Scientist: How does a nanobody grip a surface where an exposed strand, offering backbone hydrogen bonds, lies beside a helix of mixed greasy and polar side chains? Our target is a BPL/LPL catalytic domain-containing protein.

Target sequence: MIITTIKPYSLEEIKKLKEEFGLYIKTVIDIKKKICSAGMKLHFEGEQILISQESDQINIWGGGVDLQTKTIDFNAIINIRPRDNNRTNVIQDPKIQVEYEKLTKHFFKEIL

Starting nanobody: EVQLVESGGGLVQPGGSLRLSCAASGRIGSNYIMGWYRQAPGKGRELVAGITSSGKSTGYADSVKGRFTISRDNAKNTLYLQMNSLRPEDTAVYYCAFYPILYYGDTTLTEVYWGQGTLVTVSS

The predicted pose of the binder on its target:
Amino acid sequence: MIITTIKPYSLEEIKKLKEEFGLYIKTVIDIKKKICSAGMKLHFEGEQILISQESDQINIWGGGVDLQTKTIDFNAIINIRPRDNNRTNVIQDPKIQVEYEKLTKHFFKEIL
Amino acid sequence: EVQLVESGGGLVQPGGSLRLSCAASGRIGSNYIMGWYRQAPGKGRELVAGITSSGKSTGYADSVKGRFTISRDNAKNTLYLQMNSLRPEDTAVYYCAFYPILYYGDTTLTEVYWGQGTLVTVSS
């Protein structure tokens, strides 16, 4: 089950994500509208949900949360966009990476 | 509720092509995602490709990029998977998946509905 929201994930929602995906939860965030999708098998699924809800692709970035180490991952194949100077799966712009980290901490504040 | 019926599977030689279809009926709605999954014998089910209800955004697993193309016909509520340059490792039961987007205030939930599957065998 993919859970897309503008508010922090509850402990119950995080428990459901752990039951399905274990200790690594994929995330996709619209950094302008501050919307997070979590619990996809591919980052593409989270990106498509956000686009279907009128997010602009230029603002959508992917990563994840490692629940064991409590670290934030900035790797997603959806991040590869040469026209916007992101040539790898890692979020390369430091300003975007900082915003992604801040939002991830906000959405997962119950466990981060 | 949504019903999904896959077709177009069969036996094909390596390097060949097949086109899978998935006819969707019932409560389709306006906001959803569709996709193709596959399950090889003795393995878990994996995502192959997905597409939005608008048809404007698609995605593919790394193992099929450049060989498979997902598409939709909105008038027929039908999802397609064009499979080219098939390899023996593409042998699997292929499942159509439907992801309705359900709104609950500031949160949406997305659960998957499955078809019964269509078998694709790639063998010489």

Colleague: At the start, the binder's CDR3 runs along the target's N-terminal strand, while binder Y37 and Y99 hydrogen-bond to target E45 on the helix. Numbering is sequential along each chain, without an antibody scheme. All structures and binding effects here are predictions, not measurements.

Scientist: Each round edits the best design so far, the reference. Is it correct that S57D with T110V outperforms the starting design?

Colleague: Incorrect; it is predicted to do far worse. Binder S57, in CDR2, only grazes target Q48 and I51, while T110, in CDR3, pairs its backbone with target I2 and rests against I49. The variant has no reliable placement, so its contacts cannot tell us which edit hurts.

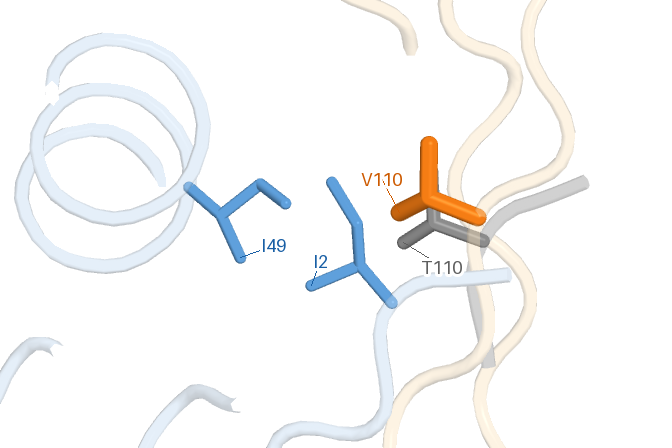
T110V near target I2 and I49, with the old side chain gray, the new one orange and target residues blue. The close-ups each come from a single predicted structure, whose polar contacts are dashed; some don't hold up in repeat predictions, and the text doesn't count them.

Scientist: Consider S57Q with D106I. Does that raise, lower or preserve binding?

Colleague: It lowers predicted binding sharply. Binder D106, in CDR3, lies against target I6 and bonds to it backbone to backbone. Isoleucine might seem a good partner for I6, but again no dependable pose emerges, and the two edits cannot be separated.

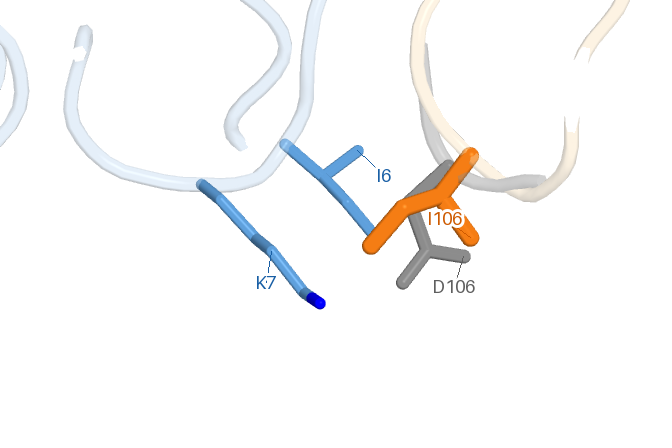
D106I with target I6 and K7.

Scientist: Would you label T107F a gain, a loss or neutral?

Colleague: A predicted loss. Binder T107 sits against target T5 and hydrogen-bonds to it. With phenylalanine, the placement becomes uncertain. I infer that a small polar side chain suits this spot better than a large ring with no hydroxyl.

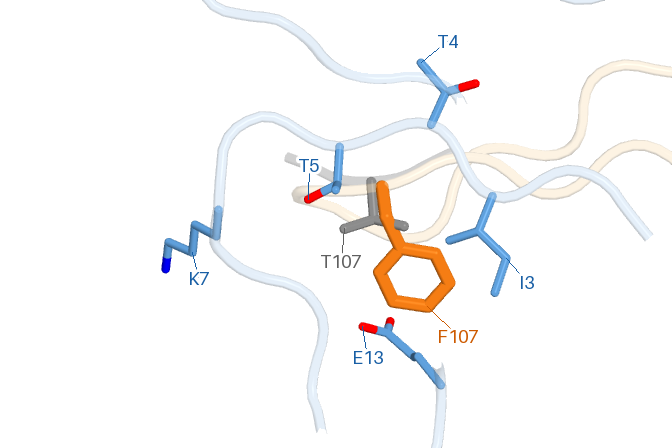
T107F among target I3, T4, T5, K7 and E13.

Scientist: Judge T108I: does binding drop?

Colleague: No, it is predicted to climb greatly, and this becomes the reference. Binder T108 pairs with the backbone of target T4 and hydrogen-bonds to Q53. Isoleucine keeps the pairing and leans against Q53, which now bonds to binder Y103 instead. D106 loses its backbone bond with target I6. Plausibly, isoleucine preserves the branched shape that strands favor while burying more nonpolar surface.

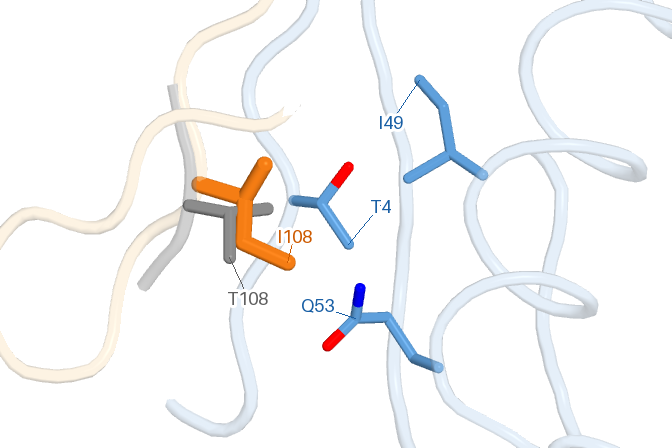
T108I with target T4, I49 and Q53.

Scientist: Is it correct that G50F with I101L outperforms that reference?

Colleague: Correct; it is predicted to do far better, and both edits carry forward. In CDR2, G50 hardly reaches target F44, whereas phenylalanine lies across Q48 and I51. In CDR3, I101 contacts target I49, while leucine only brushes S52 and Q53. The framework engages too: binder Y37 bonds to target Q48, R45 meets L42 and E46 meets F44, although binder E111 leaves target M1. Broader coverage of the helix may explain the gain, but neither edit can claim it alone.

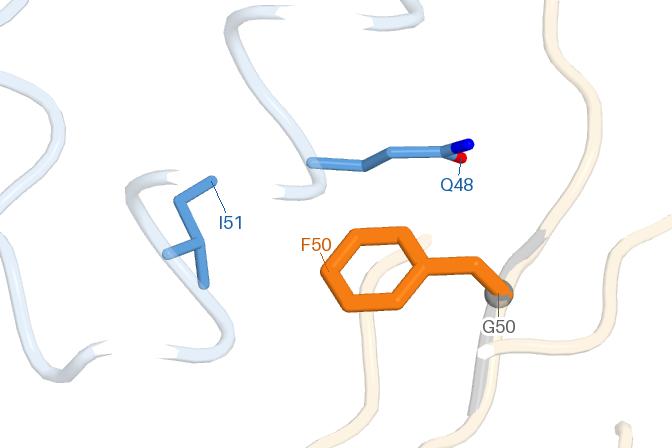
G50F with target Q48 and I51, the old binder laid onto the new pose.

Scientist: Consider I33S, D106W and I108M together. What happens to binding?

Colleague: It falls steeply in the prediction. Binder I33, in CDR1, covers target Q48, I49 and S52; serine only skims S52. Tryptophan at 106 adds contact with target K7, and methionine keeps the T4 pairing and Q53 contact. However, the framework loses contacts with target L42 and F44. The added bulk along the strand may not make up for a looser hold on the helix.

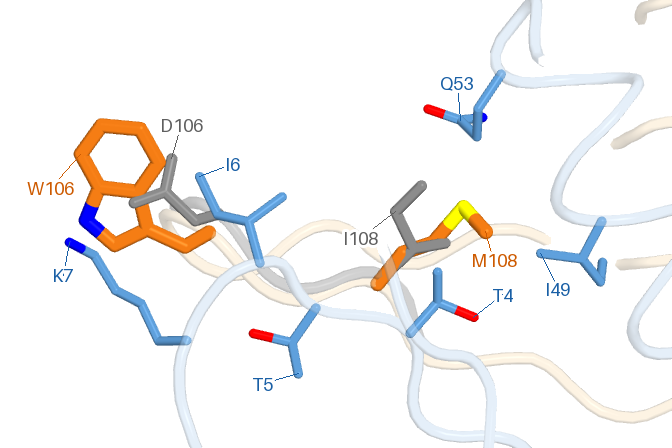
I108M and D106W with target T4, T5, I6, K7, I49 and Q53.

Scientist: How would you label Y103R, I108T and T110V combined?

Colleague: A large predicted loss. Binder Y103 lies against target Q53 and hydrogen-bonds to it; arginine finds no lasting partner. Threonine at 108 bonds to Q53 again, and valine at 110 keeps the backbone pairing with target I2. Undoing the helpful T108I probably costs something, though the other edits may contribute.

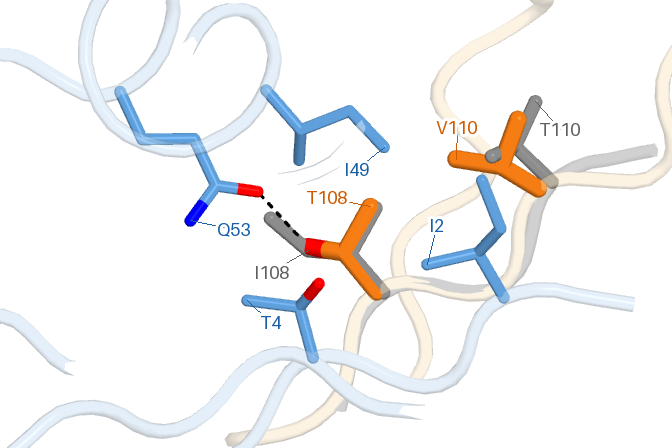
I108T and T110V with target I2, T4, I49 and Q53.

Scientist: Judge F50G, K56R and Y104S: does binding drop?

Colleague: No, predicted binding climbs, and all three enter the reference. In CDR2, K56 has no stable contact, whereas arginine hydrogen-bonds to the backbone of target I51 and S52. Its guanidinium group suits the exposed carbonyls near a helix end. Glycine gives up the ring's contacts, but binder L47 and T58 move against target Q48, with T58 bonding to it as Y37 lets go. Position 104 has no persistent contact either way. Credit is shared, but the phenylalanine is evidently dispensable here.

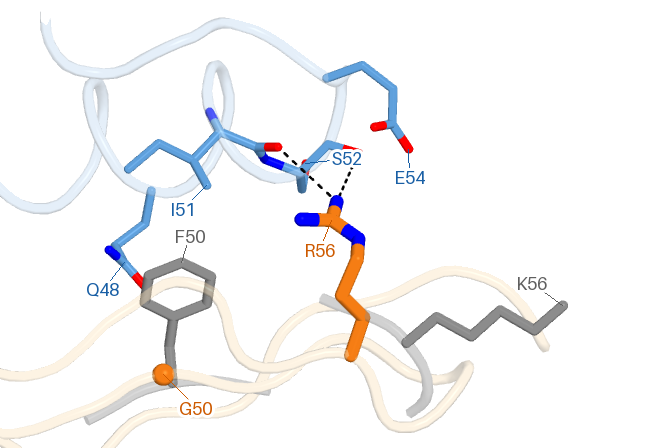
F50G and K56R with target Q48, I51, S52 and E54.

Scientist: Is it correct that I33A, Y103L and I108L together outperform the reference?

Colleague: Incorrect; they are predicted to underperform badly. Alanine at 33 loses target I49 and scarcely reaches Q48 and S52. Leucine at 103 loses both the contact and the hydrogen bond with target Q53, while leucine at 108 keeps isoleucine's contacts. That points toward 33 and 103, without clearing 108.

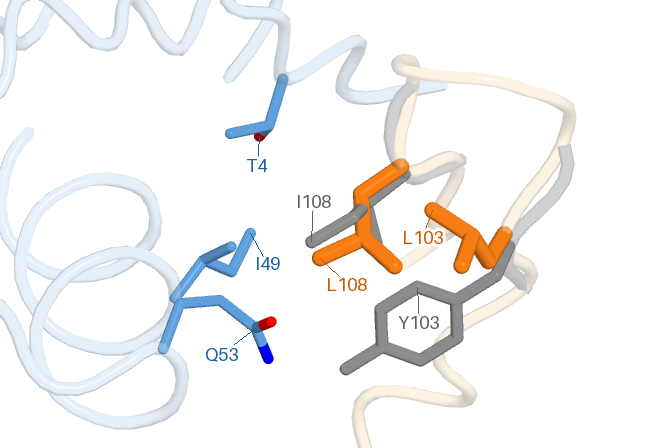
I108L and Y103L with target T4, I49 and Q53.

Scientist: Consider R56K, D106P and T110V. Is binding raised, lowered or preserved?

Colleague: Lowered, by prediction. Lysine drops arginine's bonds to the target helix. In the reference, binder D106 has a salt bridge with target K7 and a backbone hydrogen bond to T5; proline loses both, though it still touches I6 and K7. Valine keeps the contacts of T110. The missing polar links are a likely cause.

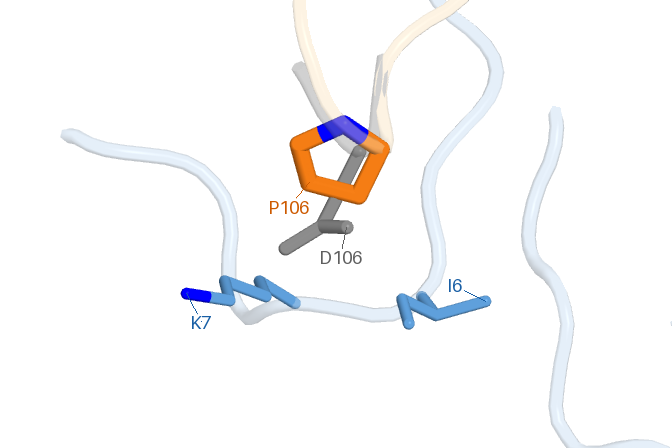
D106P with target I6 and K7.

Scientist: Is T110I alone a gain, a loss or neutral?

Colleague: A large predicted loss. Threonine pairs with target I2 and sits against I49, while the isoleucine variant has no trustworthy pose. Every design with valine here also loses, though always with other edits. The hydroxyl may matter, or space may be tight; the contacts do not settle it.

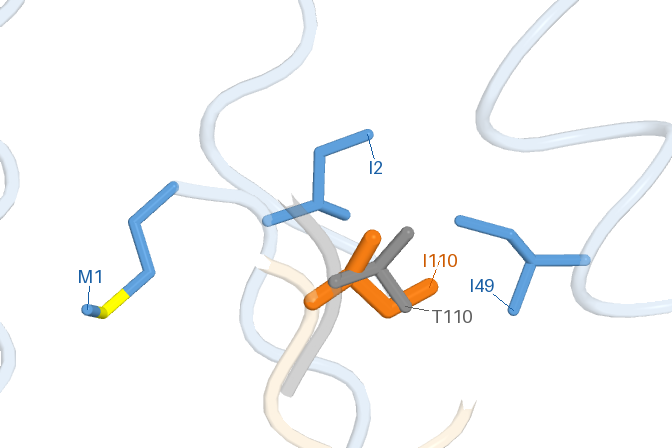
T110I with target M1, I2 and I49.

Scientist: Judge I33V, Y99F and L109Y: does binding drop?

Colleague: Yes, it drops in the prediction. Valine at 33 loses target I49. In CDR3, phenylalanine at 99 keeps tyrosine's contact with target E45 and adds I49. Tyrosine at 109 retains leucine's contact with target I3, reaches M1 and bonds to E13. Meanwhile binder Y37 leaves target L42, and D106 loses its bond to T5, which may offset those additions.

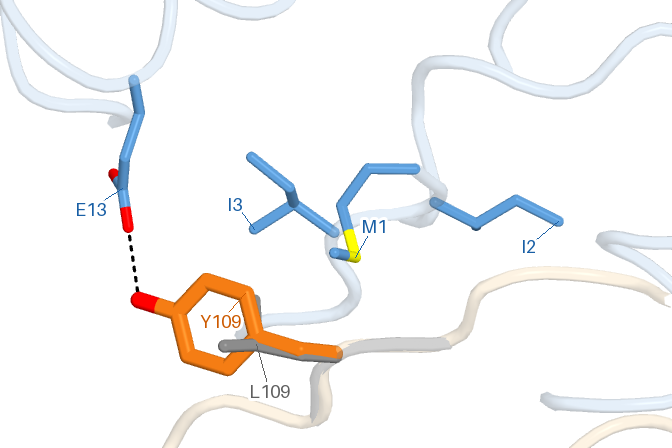
L109Y with target M1, I2, I3 and E13.

Scientist: Is it correct that L109R outperforms the reference?

Colleague: Incorrect; predicted performance is on par, so leucine stays. Arginine keeps target I3, touches M1 and forms a salt bridge with E13. Yet binder L101 and T110 lose target I49, and Y37 loses F44. These changes may cancel, and an exposed salt bridge often adds little because water competes for both charges.

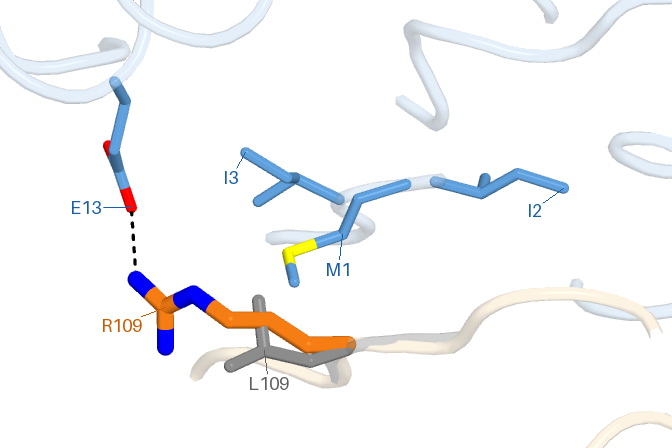
L109R with target M1, I2, I3 and E13.

Scientist: Consider Y99M with T107P. Which way does binding go?

Colleague: Far down, as modelled, with no credible pose. Binder Y99 normally rests against target E45, and T107 bonds to T5. Proline removes both a hydroxyl and a backbone NH and tends to disrupt strands, so it is a reasonable suspect, but methionine may share the blame.

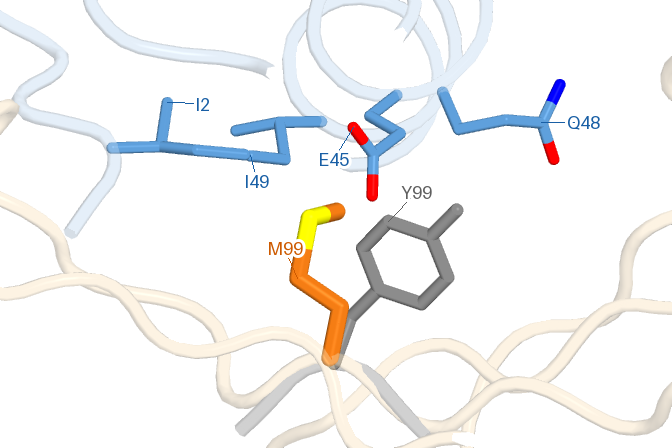
Y99M with target I2, E45, Q48 and I49, the variant laid onto the earlier design's pose.

Scientist: How would you label I33V by itself?

Colleague: Neutral in the prediction, so isoleucine stays. Valine loses target I49 and only brushes Q48 and S52, so the full reach of I33 seems unnecessary. This suggests that the loss alongside Y99F and L109Y owes more to those edits, or to the combination.

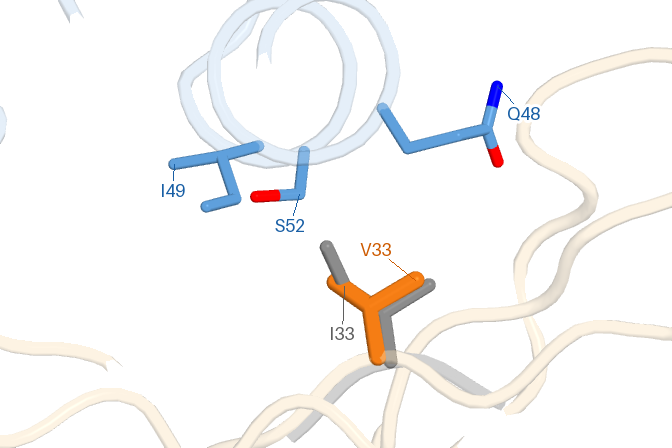
I33V with target Q48, I49 and S52.

Scientist: Judge Y103W: does binding drop?

Colleague: Yes, predicted binding drops heavily. Tryptophan hardly touches target Q53 and loses tyrosine's hydrogen bond. Farther off, binder T58 releases target Q48 and I51, and Y37 leaves F44. Arginine and leucine also lose Q53, so tyrosine's particular shape and hydroxyl probably matter.

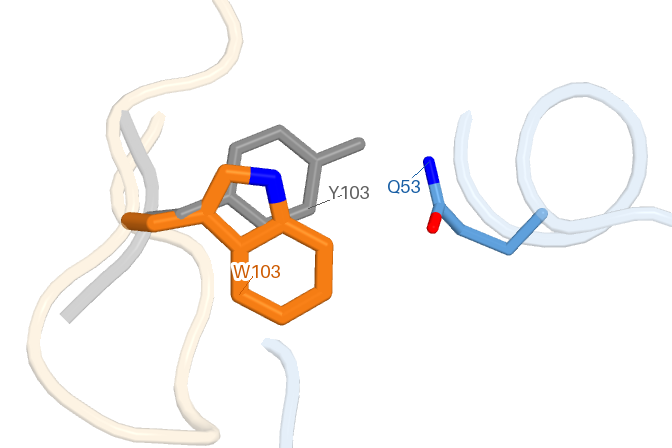
Y103W with target Q53.

Scientist: Which design comes out best overall?

Colleague: The reference from round eight, carrying K56R, I101L, Y104S and T108I, with position 50 back to glycine. It is predicted to bind far better than the start, with a confidently modelled interface.

Final nanobody: EVQLVESGGGLVQPGGSLRLSCAASGRIGSNYIMGWYRQAPGKGRELVAGITSSGRSTGYADSVKGRFTISRDNAKNTLYLQMNSLRPEDTAVYYCAFYPLLYSGDTILTEVYWGQGTLVTVSS

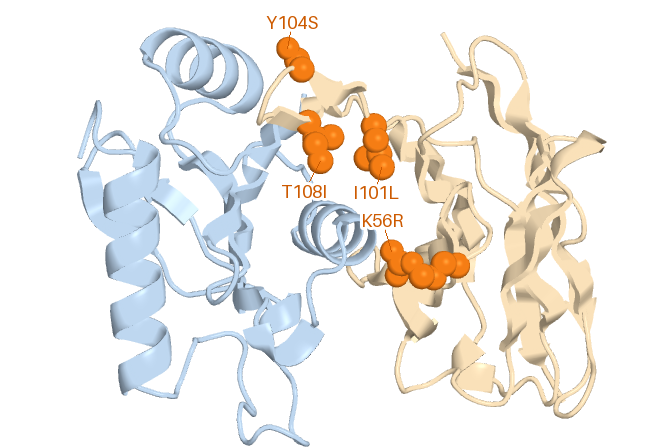
The final complex, with the target pale blue, the binder pale orange and side chains that differ from the start as orange spheres.

Scientist: So what does this target want from a binder?

Colleague: The predictions favor a CDR3 that pairs with the target's strand at I2 and T4, with isoleucine at binder 108 and small, polar threonines at 107 and 110. Binder Y103 should meet target Q53, and these positions have the clearest support. Evidence from combined edits also favors binder D106 beside target K7 and R56 against the helix backbone, while framework residues cover target L42 and F44.

Binder 33 tolerates valine and 109 tolerates arginine, with no predicted benefit. The predictions argue against bulky or nonpolar replacements for those threonines, against replacing Y103 and, less certainly, against proline in the pairing stretch. They favor new contacts only when the existing hold on both strand and helix survives.